# A nanobody against an ADF-H domain protein

The target is an ADF-H domain-containing protein from Actinomycetes, and the sequence may cover just one domain of it.

Target sequence: MSTGITVEDSCVSAFQELRSKRNVNTVIYKLGEGPDRVVLDYKGNLTHEELLRSLPAAEPRFVVYDLAFATPDGARWNKTMMISWLPEGADARQQAAHEEAEGILRDLLDGIHLWVRATRPTDLGYDALVAGTS

The site includes the target's helical E49, L52 and R53, the loop from L55 to E59, and neighbouring patches around G89 and R120 to T122. The binder is a 115-residue nanobody, numbered sequentially along its chain rather than by an antibody scheme.

Starting design: QVQLVESGGGLVQAGGSLRLSCAASGFTDNSYILYWYRQAPGKEREWVAAINLDNDRTEYADSVKGRFTISRDNAKNTVYLQMNSLKPEDTAVYYCYVYDYSEYWGQGTQVTVSA

This is the structural model for those sequences.
């Protein structure tokens, strides 16, 4: 079967708001019903805890997150990360589509400092994310 | 101090029902997701069901859809897992789990389904 996953323009626009305007810290994408496209699920500002509570237990997501942290010397940093949320509850079709979409997003989006794969909330613990940015 | 305590496990014949409870305490609010996991002997722990306590959204693993129902009481301190049409394959230790700054696991409750 011929398949192609496209990315809706709103996804790119939301990414630019986060990366360039920095007026939001969180952009979340999901696969549409088809699943033949990546669509915008959320754009806004979430604390780390709110982000974790927003992720479905059985549905994949892509999260662009601007993580703010301080290093031990007191310097403050912001790092743009992509979280590839592929939870254990996702079925094989969802997994295959998510992996294809991940490749497309890697080629399309520029300026992401770190890609993180997560299957459980503990993979996205604050200290784990900060450690991954070093 | 966050604590999760499961109860309600036991031995039941195939086709029977059980209701598990997870009593949660020590959380500063009720804005978390409560997950049910299970682990059969010799197997990895697997996700079963979840409820988001902000909006009551529920999700289920395919293997239990239509048979298990997750709910909570009005006091919002206890989450239930109603397990109907039980199969021998459902035999496992069942755990409730919350991530809130750290992982919190209950001690587990054994469910055994005899043929």
């Amino acid at each position: 079967m011929s398949t192609g996953i496209t990315v809706e323009d709103s996804c790119v626009s939301a990414f630019q708001e986060l990366r360039s305007k920095r007026n939001v810290n969180t952009v979340i994408y999901k696969l549409g019903e088809g699943p033949d496209r990546v669509v915008l699920d959320y754009k806004g500002n979430l604390t780390h805890e709110e982000l974790l509570r927003s992720l479905p237990a059985a549905e994949p997501r892509f999260v662009v997150y601007d993580l703010a942290f301080a290093t031990p010397d007191g310097a403050r940093w912001n790092k743009t990360m992509m979280i590839s949320w592929l939870p254990e509850g996702a079925d094989a079709r969802q997994q295959a589509a998510h992996e294809e979409a991940e490749g497309i997003l890697r080629d399309l989006l520029d300026g992401i400092h770190l890609w993180v794969r997560a299957t459980r909330p503990t993979d996205l613990g604050y200290d784990a994310l900060v450690a991954g940015t070093s | 101090q966050v604590q999760l305590v499961e109860s309600g496990g036991g031995l039941v014949q195939a086709g029977g029902s059980l209701r598990l409870s997870c009593a949660a305490s020590g959380f500063t609010d009720n804005s978390y997701i409560l997950y049910w996991y299970r682990q059969a002997p010799g197997k990895e722990r697997e996700w079963v069901a979840a409820i988001n306590l902000d909006n009551d959204r529920t999700e289920y693993a395919d293997s239990v859809k239509g048979r298990f129902t997750i709910s909570r009481d009005n006091a919002k301190n206890t989450v239930y897992l109603q397990m109907n049409s039980l199969k021998p394959e459902d035999t496992a230790v069942y755990y409730c789990y919350v991530y809130d700054y750290s992982e919190y696991w209950g001690q587990g409750t054994q469910v055994t389904v005899s043929a």

Every structure here, and every gain, loss or tie, is a computational estimate rather than a measurement.

## The CDR loops around the target's helix

Q: In which direction does the CDR1 mutation T28S move predicted binding?

A: Sharply downward. The binder's T28 has no steady target contact, yet removing its methyl group leaves the variant without a reliable pose. The contacts do not explain this.

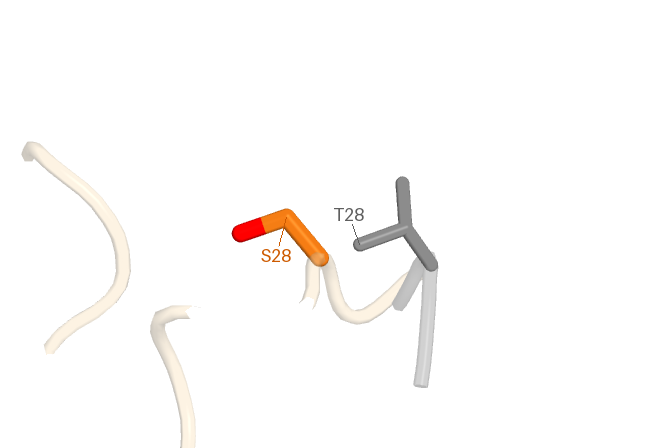
T28S laid onto the earlier pose, with the old side chain gray and the new one orange; target residues, blue in these close-ups, are too distant to appear. In every panel, a dashed line is a polar contact in that particular model; only those that persist from model to model count as bonds in the text.

Q: Do S31L in CDR1 and Y101G in CDR3 together enhance predicted binding?

A: Yes, and both are carried forward. The binder's S31 packs against the target's R53 and makes a backbone hydrogen bond to it, whereas leucine only grazes it. Glycine gives up Y101's packing and hydrogen bond with the target's E49. Meanwhile, the binder's D29 and N30 gain backbone hydrogen bonds to R53, and its Y32 meets the target's L52. CDR1 may be settling differently, but neither mutation can be credited alone.

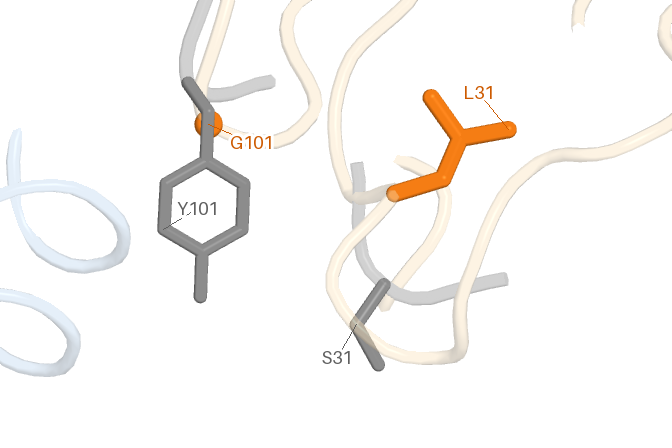
S31L and Y101G, with the old binder laid onto the new pose and no target residue near enough to draw.

Q: If D100R were made in CDR3, would predicted binding suffer?

A: Yes, it would. The binder's D100 has no steady contact, while arginine forms a salt bridge with the target's E49. However, the new contacts of D29, N30 and Y32 disappear, so the charge pair may come at the expense of CDR1's fit.

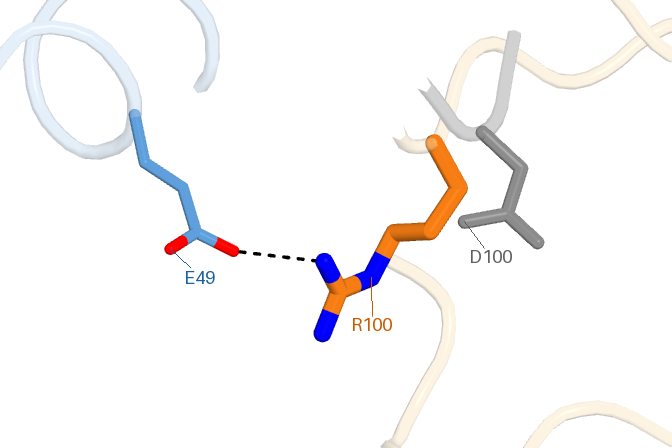
D100R beside the target's E49.

Q: Is the variant with N30D in CDR1 and N52S in CDR2 predicted to bind worse than the best design so far?

A: Yes, far worse. The binder loses N30's backbone hydrogen bond to the target's R53 and N52's faint touch on it, and neither replacement makes steady contact. A new negative charge near the target's E49 could be unfavorable, but the two mutations cannot be separated.

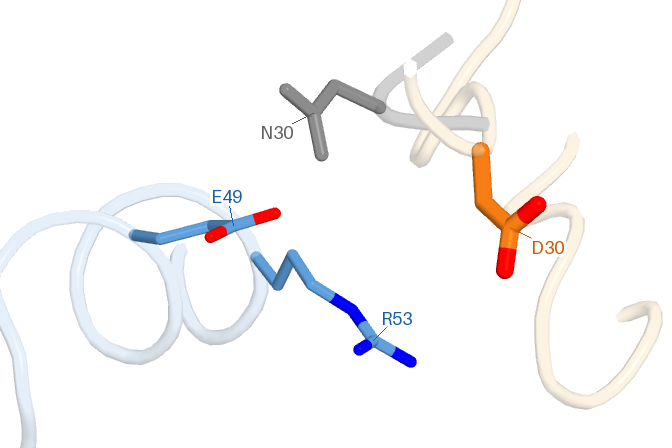
N30D with the target's E49 and R53.

Q: What is the net effect of T58I, in CDR2, on predicted binding?

A: A net gain, and the mutation is kept. Neither side chain makes steady target contact, so the effect is probably indirect. The binder's L31 and I33 now pack against the target's R53, and its framework W47 against A57, while the contacts of D29, N30 and Y32 fade.

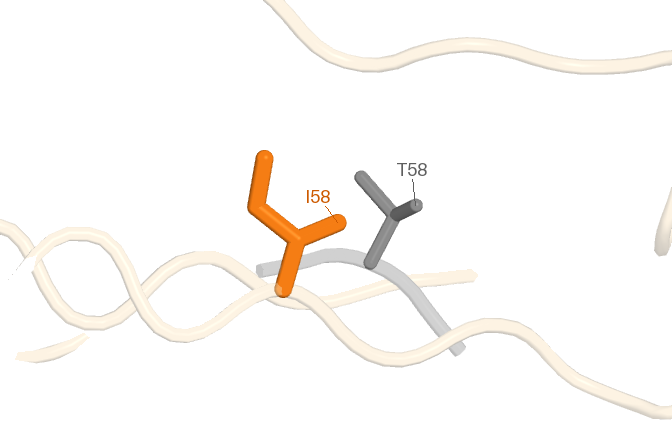
T58I, with no target residue close enough to show.

Q: Is predicted binding gained or reduced with L31D in CDR1?

A: Reduced. Aspartate keeps leucine's packing against the target's R53 and adds a salt bridge and a backbone hydrogen bond. One possible reason for the loss is that exposed charges must shed water to pair, whereas leucine can simply cover arginine's nonpolar stalk.

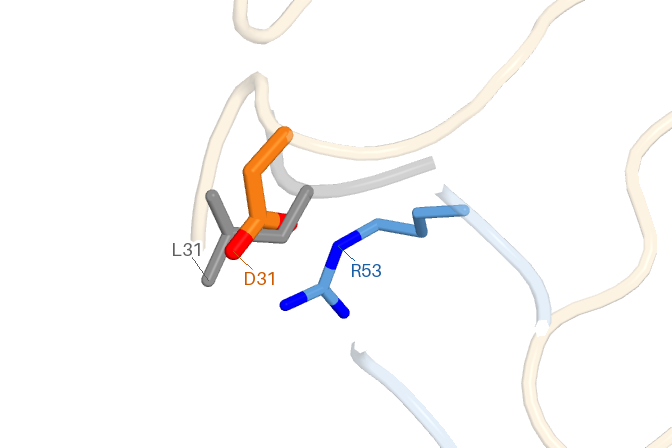
L31D against the target's R53.

## CDR3 and the patch around T122

Q: Which way does predicted binding move with Y97D and E103M, both in CDR3?

A: Steeply downward. Beforehand, the binder's Y97 brushes the target's T122 and its E103 packs against it. Afterward, no dependable pose emerges, and this variant cannot tell us which mutation is responsible.

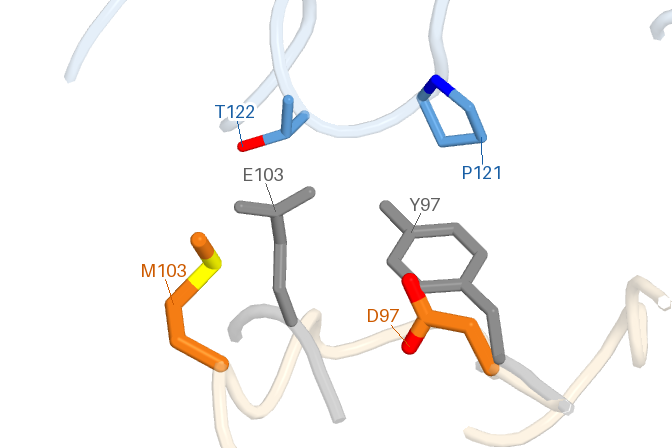
Y97D and E103M laid onto the earlier pose, near the target's P121 and T122.

Q: Does Y97T enhance predicted binding?

A: No, it greatly reduces it. Threonine loses the light touch on the target's T122, and the packing that accompanied T58I disappears as CDR1's contacts shift. Since both replacements at 97 are small and polar, the tyrosine ring may support the binder's own structure.

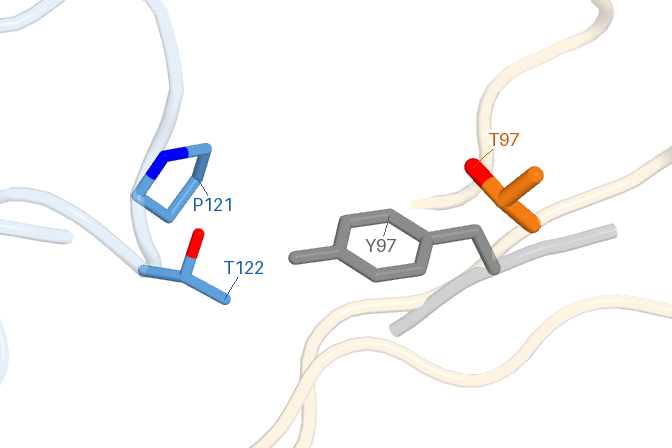
Y97T near the target's P121 and T122.

## Around R53 and L52

Q: Would predicted binding suffer with L31V in CDR1 and D54N in CDR2?

A: Yes, severely. The shorter valine loses leucine's packing on the target's R53, and neutral asparagine barely reaches that arginine, where D54 forms a salt bridge. The binder's E103 gains a salt bridge to the target's R120, evidently without making up the difference. Either mutation, or both, could be at fault.

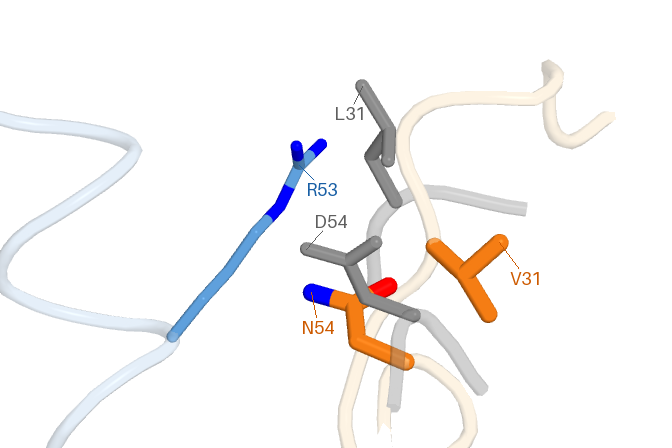
L31V and D54N around the target's R53.

Q: Is Y99H, in CDR3, predicted to bind worse than the best design so far?

A: Yes, much worse. The binder's Y99 packs against the target's L52, P121 and T122, while the histidine variant has no trustworthy pose. A smaller, more polar ring probably covers this largely nonpolar patch poorly.

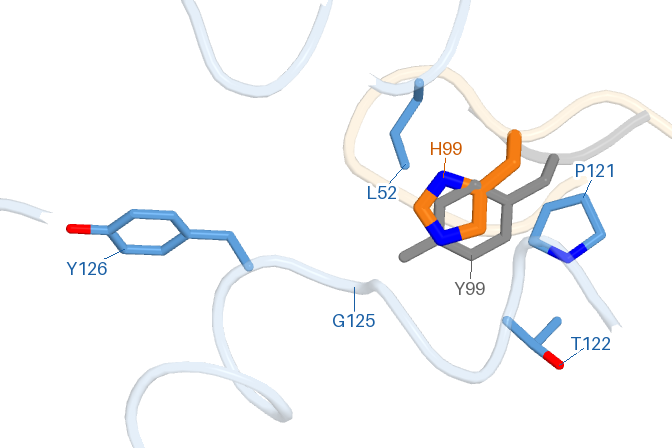
Y99H among the target's L52, P121, T122, G125 and Y126.

Q: What is the net predicted effect of L31S, which restores the starting CDR1 residue?

A: A net loss. Serine, like leucine, packs against the target's R53, but offers less nonpolar surface. Together with the aspartate and valine variants, this suggests that position 31 prefers a hydrophobic side chain with some reach.

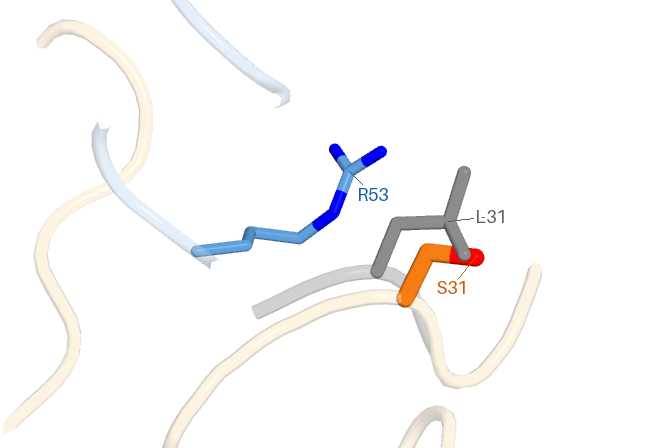
L31S beside the target's R53.

Q: Is predicted binding gained or reduced with D54T in CDR2?

A: Neither; it is about the same, and D54 stays. Threonine trades the salt bridge with the target's R53 for a glancing contact, while the binder's L31 gains a backbone hydrogen bond to that residue. The bridge thus looks dispensable, which hints, without proof, that valine contributed to the loss with L31V and D54N.

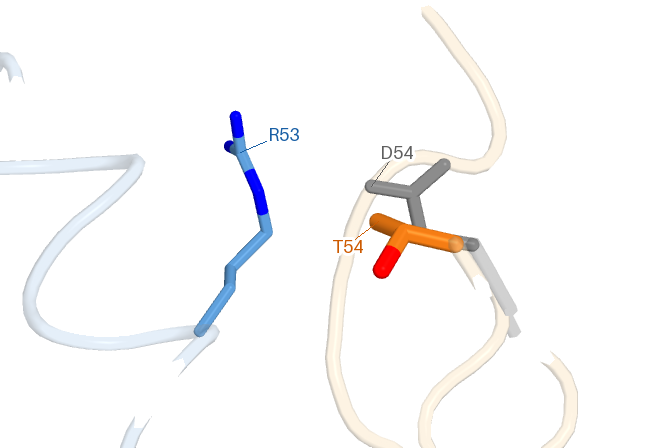
D54T beside the target's R53.

## CDR2 and the loop from P56 to E59

Q: In which direction does the binder's CDR2 mutation E59M move predicted binding?

A: Far downward. The glutamate packs along the target's P56, A57 and A58 and hydrogen-bonds to the backbone of both alanines, despite lying near the target's own E59. Methionine cannot provide comparable bonds. The binder adopts a different pose, with M59 against the target's I104, D107 and L108, suggesting that the glutamate anchors the original one.

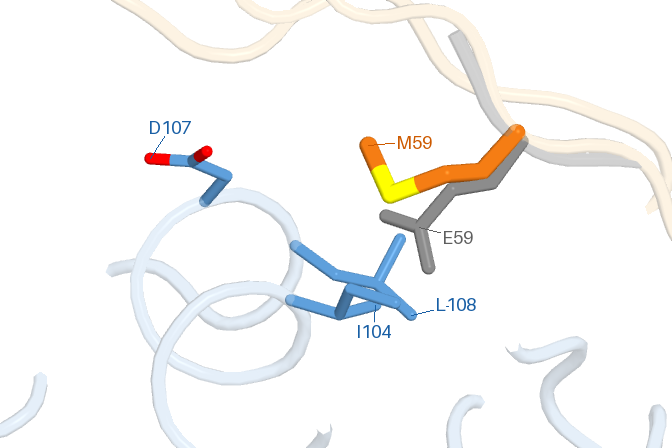
E59M, with the old binder laid onto the new pose, beside the target's I104, D107 and L108.

Q: Does L53G, in the binder's CDR2, enhance predicted binding?

A: Yes, and it is carried forward. Neither leucine nor glycine makes steady target contact, but the neighbouring D54 now packs against the target's R53. Glycine's flexibility may let the loop settle closer. The gain comes even though the binder's framework R45 approaches the like-charged R120 of the target.

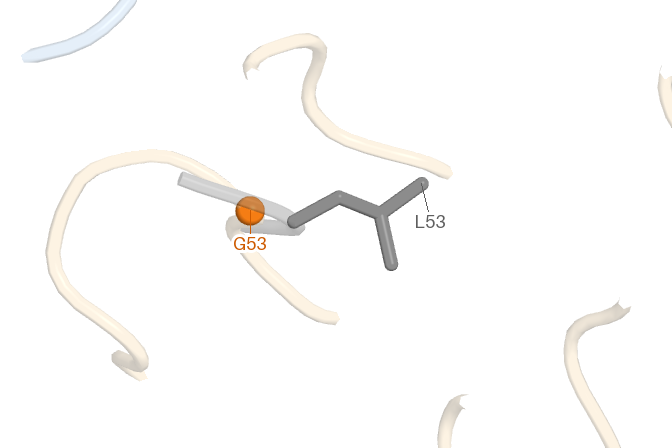
L53G, with no target residue within drawing range.

Q: If R57K in CDR2 and E103D in CDR3 were made together, would predicted binding suffer?

A: Yes, considerably. Lysine keeps R57's packing on the target's P56 and swaps a like-charge approach to R61 for a salt bridge with the target's E59. The shorter aspartate still packs on the target's T122 and adds a hydrogen bond there, but loses E103's salt bridge to R120. That lost reach may matter, although neither mutation is tested alone.

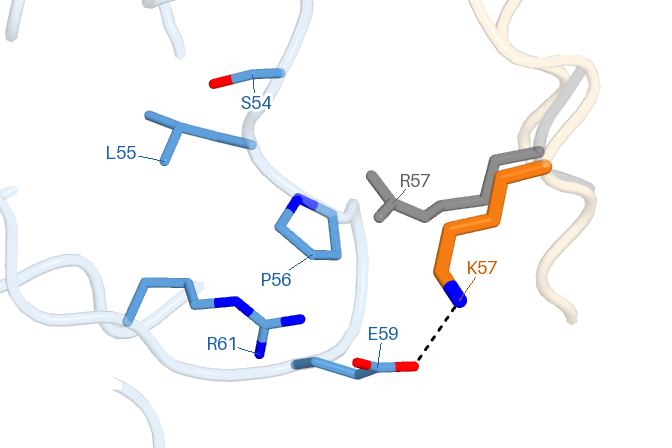
R57K with the target's S54, L55, P56, E59 and R61.

## The whole interface

The best design overall carries S31L, L53G, T58I and Y101G. It is predicted to bind far better than the start, with a confidently modelled interface.

Final design: QVQLVESGGGLVQAGGSLRLSCAASGFTDNLYILYWYRQAPGKEREWVAAINGDNDRIEYADSVKGRFTISRDNAKNTVYLQMNSLKPEDTAVYYCYVYDGSEYWGQGTQVTVSA

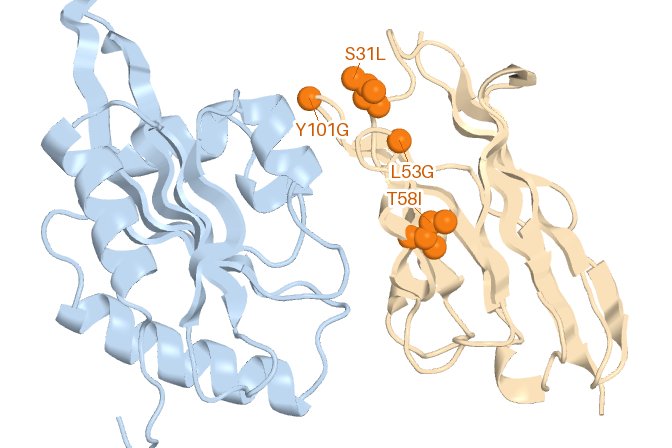
The final complex, with the target pale blue, the binder pale orange and the side chains that differ from the start as orange spheres.

The predictions favor a binder that surrounds the target's R53, using hydrophobic L31 and I33 for packing and N52 for a hydrogen bond to its backbone. They favor a large aromatic at binder position 99 over the target's L52, P121 and T122, and a glutamate at 59 to hold the backbone of A57 and A58. The binder's Y35 and W47 also pack against that loop, while R57 and E103 are best retained, at least as a pair.

Positions with little or no contact matter too: the predictions favor threonine at 28, glycine at 53, isoleucine at 58 and tyrosine at 97. They argue against small polar residues at 31 or 97, histidine at 99 and methionine at 59. They also discourage chasing salt bridges, since adding one at binder position 31 or 100 lowers predicted binding, while removing the one at 54 with threonine changes little.